The target is a bacterial NFACT RNA binding domain-containing protein.

Target sequence: MARRFVSPDGFTVLVGRSAADNDLLTLKLGEPRDAWLHVAAGSGSHVVVRNPEGLERLPRDTLRFAAALAVSYSKARRGGSVTVHVATCADVSKPRGLPPGKVQLRRFSSVQVSPSRED

Starting minibinder: SADEDQDAEFRRLQDKLGANPQPTAARMSPAEKRRELAVLRALLRRLRRRRRQGEADDEDESDIELARWYIKLLETGKVPTDAETAGFNQ

A model of the two together, with the target as the first chain:
């Protein structure tokens, strides 16, 4: 069962606990307009931001909060600045033959997460 | 350290299998498969020990699922079914 957080703007943010949980969260539980975040390189949890109102863009502070969670629950959390991919669940798919937790993105944007907090 | 070496070997295998695990596994010799299976089984033993000790994090849980998935692929030569995969960490 995914971890649950609430963003500064009141959005529910879900973080997968395992590779199988990531698949369930992203491919089954995620709604098409929910945001999806994952570190660009390396392994880490999938992060889903619930978007029940279907906003075209989520607030900046919410996306930064979710991106920080993606870094925190990844192997990249000890590095410097980390690139995080941002997509919607509609743009995430899983072709047959990929292992648990591995997916393909049709399109995405990127945000940088800087090490501005103690780690 | 031995743990860092195991992690590096696991990363190497994941990179080797890449986005096309089944075709890549099909090209491996029996000797190569035996070596990689030994790596995966050793990793799985370490991670299960960590889980029993209450020390496993989310990455460890994911690596248990992945190791079991790769073991099944190498043992059978076939992509694990959804039913088989559901058993790896459910």
């Amino acid at each position: 069962m995914a971890r649950r957080f609430v963003s500064p703007d009141g959005f529910t943010v879900l973080v997968g606990r395992s590779a199988a949980d990531n698949d369930l969260l992203t491919l089954k539980l995620g709604e098409p307009r929910d945001a999806w975040l994952h570190v660009a390189a390396g392994s880490g949890s999938h992060v889903v931001v619930r978007n029940p109102e279907g906003l075209e863009r989520l607030p900046r502070d919410t996306l930064r909060f979710a991106a920080a969670l993606a870094v925190s629950y990844s192997k990249a959390r000890r590095g410097g600045s980390v690139t995080v991919h941002v997509a919607t669940c509609a743009d995430v798919s899983k072709p047959r033959g990929l292992p648990p937790g591995k997916v393909q993105l049709r399109r995405f944007s990127s945000v940088q997460v800087s090490p501005s907090r103690e780690d | 350290s031995a743990d860092e070496d195991q992690d590096a070997e696991f990363r190497r295998l994941q990179d080797k299998l890449g986005a096309n695990p089944q075709p890549t596994a099909a090209r491996m010799s029996p000797a190569e498969k035996r070596r990689e299976l030994a790596v995966l089984r050793a990793l799985l033993r370490r991670l299960r020990r960590r889980r029993r000790q209450g020390e496993a994090d989310d990455e460890d849980e994911s690596d248990i699922e992945l190791a079991r998935w790769y073991i099944k692929l190498l043992e059978t030569g076939k992509v694990p079914t959804d039913a088989e995969t559901a058993g790896f960490n459910q």

All structures and effects on binding described here were computed, not measured.

## Round 1: Asp58Glu

Asp58Glu, in the binder's helix 4, was disfavored by the calculation. Aspartate already formed a salt bridge with target Arg3 and lay against Arg17. The longer glutamate bridged to both arginines, so the contacts don't explain the loss. The starting design remained the current lead.

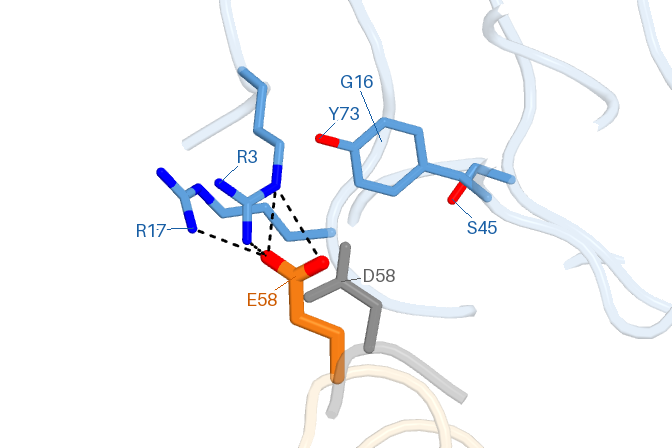
Asp58Glu near target Arg3 and Arg17, with the old side chain gray, the new one orange and target residues blue. The close-ups each come from a single predicted structure, whose polar contacts are dashed; the description keeps to bonds found in a majority of the models.

## Round 2: Glu65Gln and Phe88Leu

With Glu65Gln and Phe88Leu, computed binding went up, and the pair became the current lead. In helix 4, neutral glutamine kept glutamate's hydrogen bonds to target Ser18 and the backbone of Ala19 and Ala20. Position 88, in helix 5, had no steady target contact either way. Binder Glu59 gained a salt bridge to target Lys75, and binder Asn89 met target Ala20. Neither mutation can be credited alone.

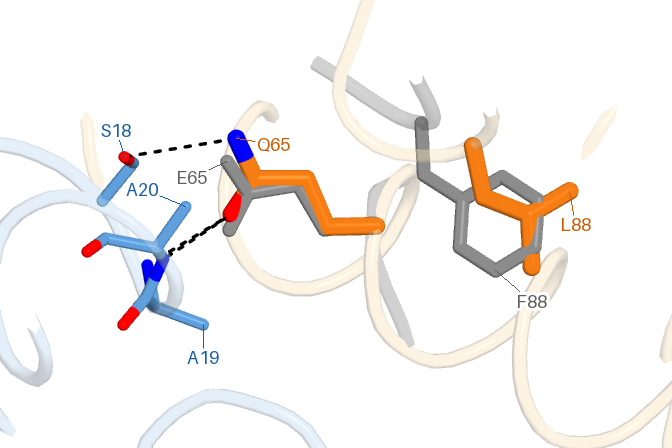
Glu65Gln and Phe88Leu, shown with target Ser18, Ala19 and Ala20.

## Round 3: Leu66Ala

Leu66Ala was predicted to be neutral and was not kept. This helix 4 leucine had rested against target Pro99 and Pro100, whereas alanine only grazed Pro100. That hydrophobic contact apparently contributed little.

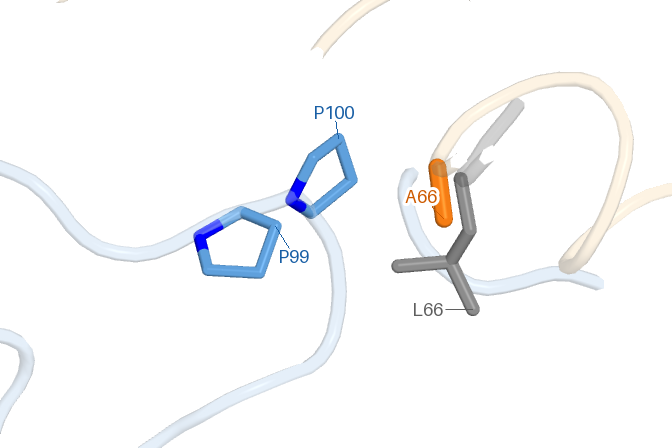
Leu66Ala beside target Pro99 and Pro100.

## Round 4: Gly18Ser and Ser62Lys

Gly18Ser with Ser62Lys was computed to be highly unfavorable and was dropped. Binder loop position 18 only brushed target Leu98, before and after. In helix 4, lysine traded Ser62's hydrogen bond to the target Ala19 backbone for one to Ser45, while binder Asp58, Glu59 and Gln65 lost contacts. A long cation may fit poorly here, though Gly18Ser could share the blame.

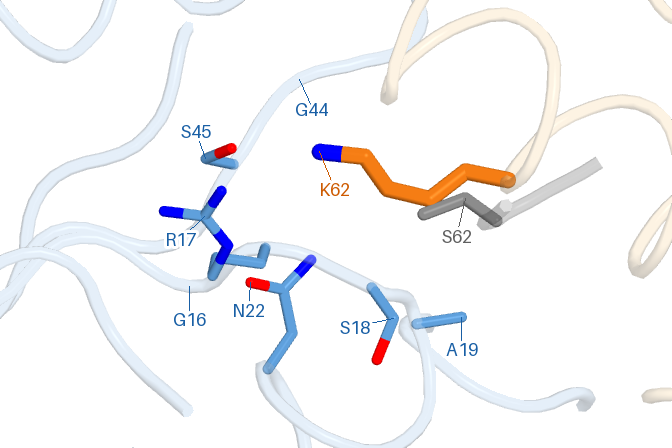
Ser62Lys with target Ser18, Ala19 and Ser45.

## Round 5: Val79Tyr

The calculation strongly disfavored Val79Tyr, so the current lead stood. Both side chains at this binder loop position touched target Gly97. The ring may be too bulky, but the contacts show no clear cause.

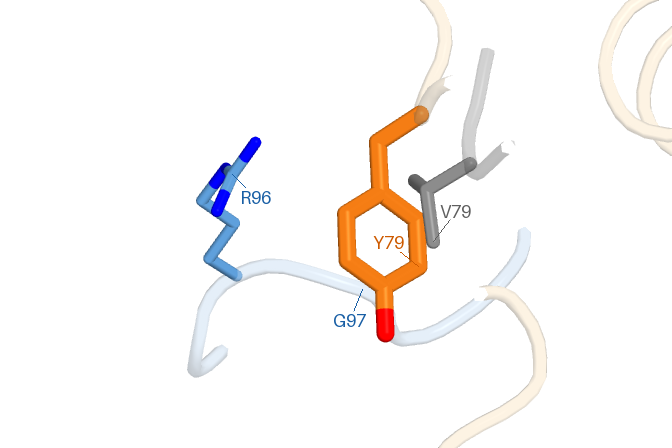
Val79Tyr next to target Arg96 and Gly97.

## Round 6: Trp69Tyr

Computed binding fell sharply with Trp69Tyr, which was discarded. The helix 4 tryptophan had covered the target loop from Gly97 to Pro100. Tyrosine kept the prolines and hydrogen-bonded to the Gly97 backbone, but lost Leu98. Aromatic rings stack well against proline, and the broader indole probably covered this loop better.

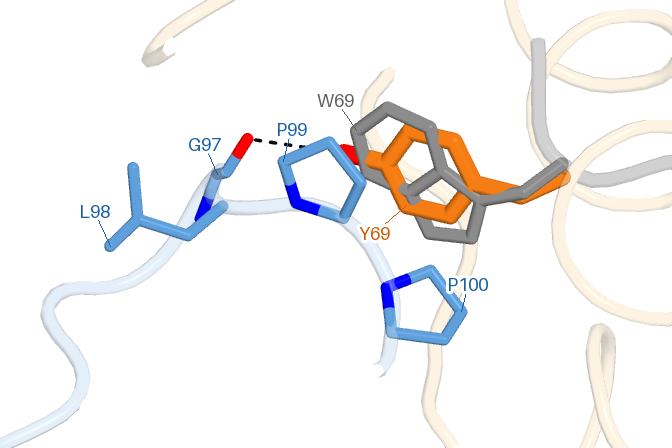
Trp69Tyr against target Gly97, Leu98, Pro99 and Pro100.

## Round 7: Trp69Arg

Trp69Arg was predicted to be severely deleterious and was also set aside. The binder could no longer be placed reliably, so its new contacts are unknown. A flexible, charged side chain is presumably a poor substitute for indole on this nonpolar loop.

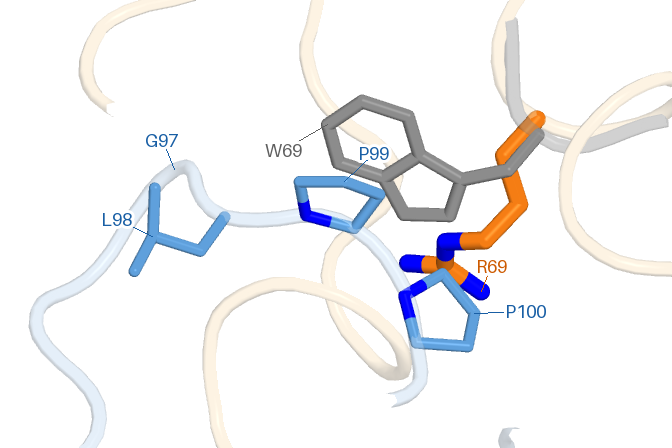
Trp69Arg, overlaid on the earlier design's pose, with target Gly97 through Pro100.

## Round 8: Gly18Leu and Gln65Tyr

The variant carrying Gly18Leu and Gln65Tyr was expected to be a far weaker binder and was not kept. No trustworthy binding geometry emerged. Tyrosine lacks the amide with which Gln65 bonded to the target backbone, and leucine restricts a loop more than glycine does. Either could have mattered.

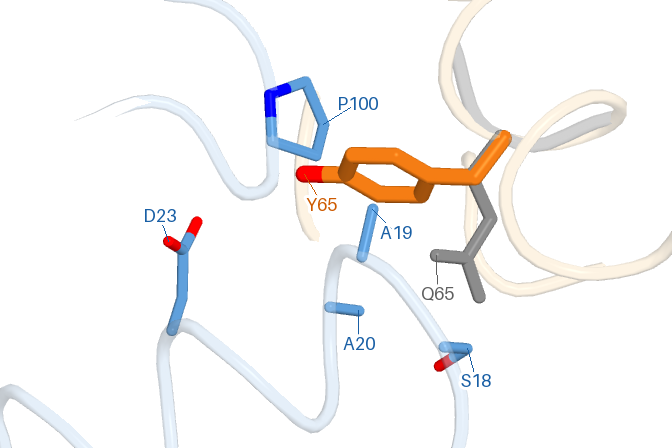
Gln65Tyr, overlaid on the earlier design's pose, near target Ser18, Ala19 and Ala20.

## Round 9: Ser62Ala

Ser62Ala lowered computed binding, leaving the current lead in place. Serine had nestled against target Ser18 and Ala19 and bonded to the latter's backbone, but alanine made no lasting contact. Binder Gln65 also lost its bonds to those residues, suggesting that the hydroxyl helped seat this stretch of helix 4.

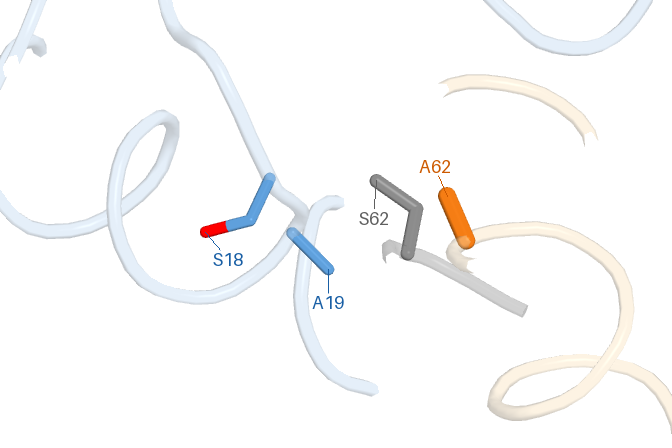
Ser62Ala beside target Ser18 and Ala19.

## Round 10: Glu59Tyr

Glu59Tyr was heavily disfavored by the calculation and went no further. The helix 4 glutamate had salt-bridged to target Lys75 and Arg77 and hydrogen-bonded to the Lys75 backbone. Tyrosine instead lay along target Tyr73, Ser74 and Lys75. Either lost charge or added bulk might have been responsible.

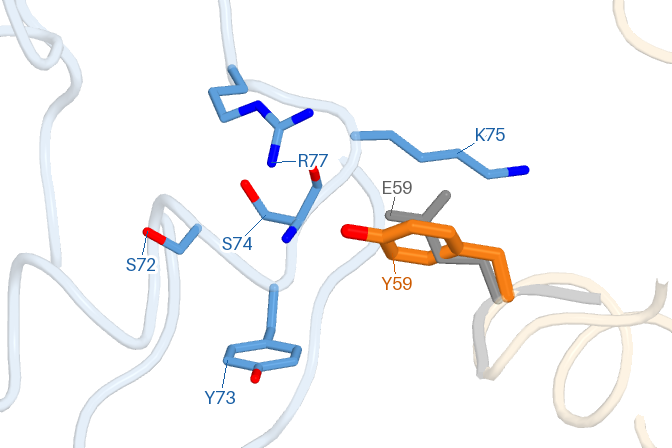
Glu59Tyr with target Tyr73, Ser74, Lys75 and Arg77.

## Round 11: Leu66Met and Tyr70Phe

Computed binding was essentially unchanged by Leu66Met with Tyr70Phe, and neither was adopted. Methionine only skimmed the target prolines that leucine had contacted. Phenylalanine, also in helix 4, met target Pro99 as tyrosine had, so the hydroxyl seemed dispensable.

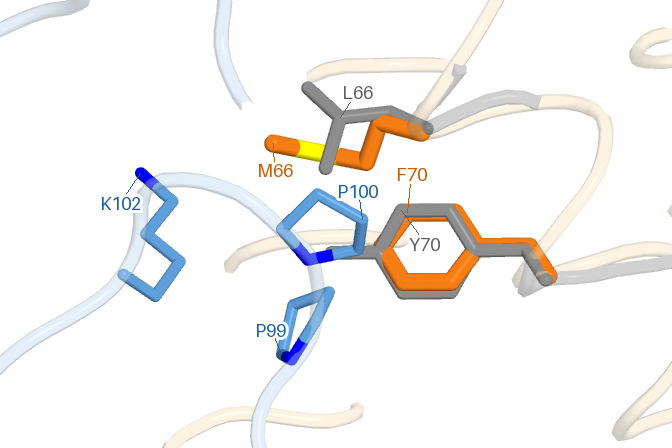
Leu66Met and Tyr70Phe near target Pro99, Pro100 and Lys102.

## Round 12: Glu59Ala

Glu59Ala was predicted to be beneficial and joined the current lead. Alanine gave up glutamate's polar contacts but still touched target Lys75, which gained a salt bridge from binder Asp60. Binder Gln14 and Pro21 reached target Lys102 and Leu98, respectively, while binder Leu66 loosened from the prolines. Since alanine is also uncharged, bulk was the likelier problem with Tyr59.

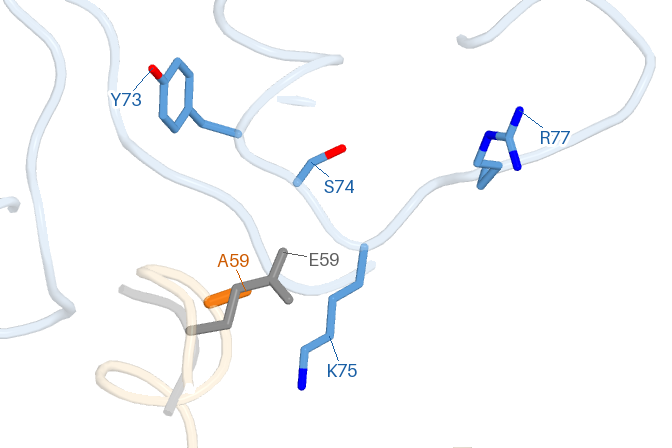
Glu59Ala with target Tyr73, Ser74, Lys75 and Arg77.

## Round 13: Ser62Asp and Gln65Glu

Ser62Asp plus Gln65Glu sent computed binding steeply down, and both were dropped. Aspartate preserved serine's contacts, but Glu65 lost the backbone bonds to target Ala19 and Ala20 and touched Pro100 instead. Glutamate had made those bonds in the starting design, so repulsion between the new carboxylates, a helical turn apart, is a plausible cause.

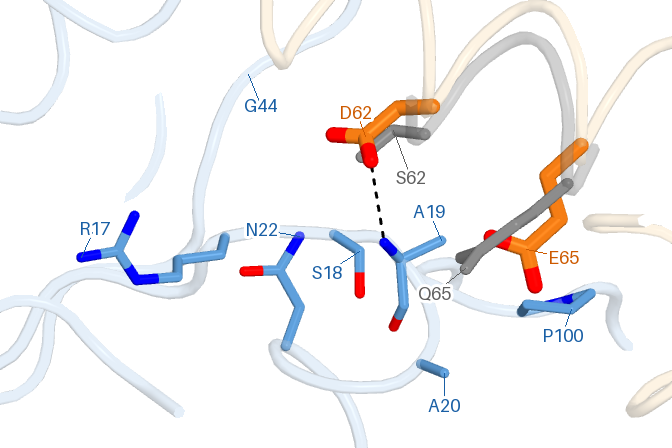
Ser62Asp and Gln65Glu with target Ser18, Ala19, Ala20 and Pro100.

## Round 14: Asp60Tyr and Val79Thr

Together, Asp60Tyr and Val79Thr were computed to be unfavorable, and the current lead stayed. Tyrosine forfeited the helix 4 aspartate's salt bridge to target Lys75 and found no stable partner. Threonine, shaped like valine but more polar, still touched target Gly97. The lost bridge may explain the result, but neither mutation was tested alone.

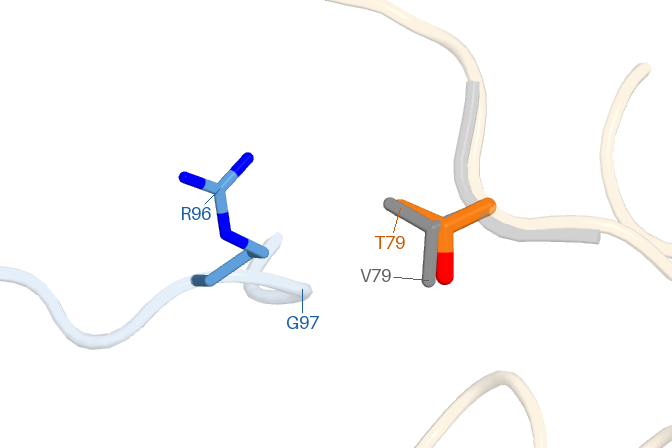
Val79Thr next to target Arg96 and Gly97.

## Round 15: Ser62Asp and Trp69Tyr

Combining Ser62Asp with Trp69Tyr gave what was expected to be a much weaker binder, which was discarded. Its placement was too uncertain to read contacts from. Trp69Tyr had already fared very badly alone, so this says little about aspartate itself.

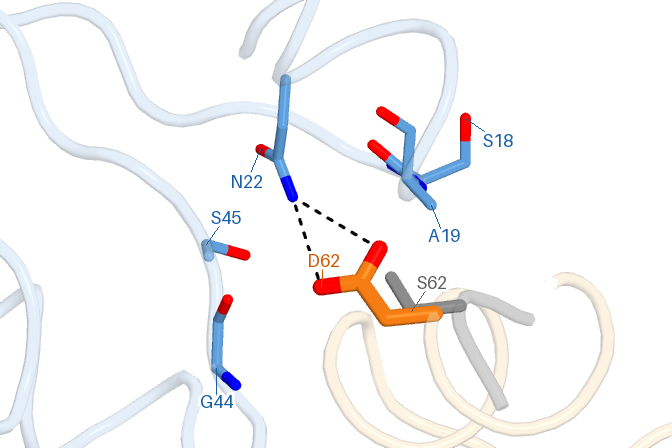
Ser62Asp near target Ser18, Ala19 and Ser45.

## Round 16: Ala19Asp and Leu66Ala

The calculation favored Ala19Asp with Leu66Ala, and both entered the current lead. The binder's loop Ala19 had only grazed target Leu98 and Gln104. Aspartate formed a salt bridge with target Lys102, which lost its bond to binder Gln14, and hydrogen-bonded to target Gln104. Position 66 remained marginal. Binder Asp7 also paired with target Lys75, though binder Arg46 brought a like charge close. Leu66Ala had been neutral in an earlier background, so Asp19 was the likelier source of the gain.

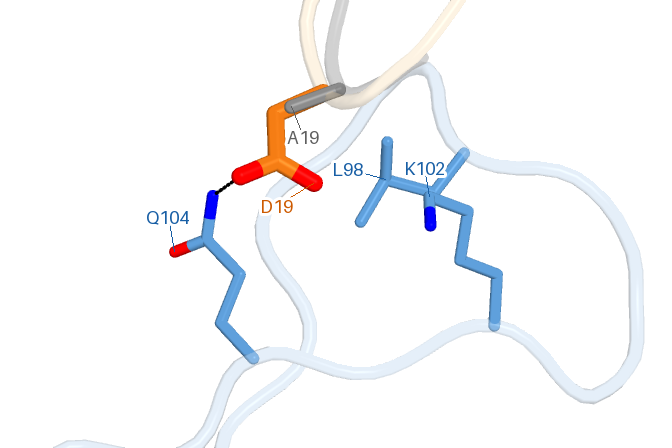
Binder Ala19Asp with target Leu98, Lys102 and Gln104.

## The final design

The best design carried Ala19Asp, Glu59Ala, Glu65Gln, Leu66Ala and Phe88Leu. It was expected to be a far stronger binder than the start, with a confidently predicted interface.

Final sequence: SADEDQDAEFRRLQDKLGDNPQPTAARMSPAEKRRELAVLRALLRRLRRRRRQGEADDADESDIQAARWYIKLLETGKVPTDAETAGLNQ

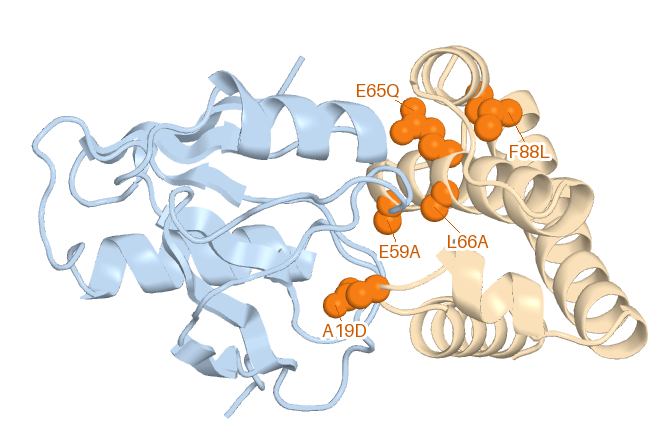
The final complex, with the target pale blue, the binder pale orange and side chains that differ from the start as orange spheres.

## What this target wants

The predictions favor an interface carried mainly by binder helix 4. Trp69 supplies a broad aromatic face for the target's Gly97 to Pro100 loop, supported by an aromatic ring at 70 and a compact valine at 79. Small, hydroxyl-bearing Ser62 and the amide of Gln65 suit the target backbone at Ala19 and Ala20.

Around these, the modelled interface pairs binder aspartates with target cations: Asp58 with Arg3, Asp19 with Lys102, Asp82 with Arg96, and Asp7, Asp60 and Asp63 with Lys75. More salt bridges were not always better, since the predictions preferred alanine at 59 and the shorter acid at 58. Position 66 tolerates alanine.

The calculations argue against replacing Trp69 or Ser62, putting tyrosine at 59 or 79 and, less certainly, placing acids at both 62 and 65.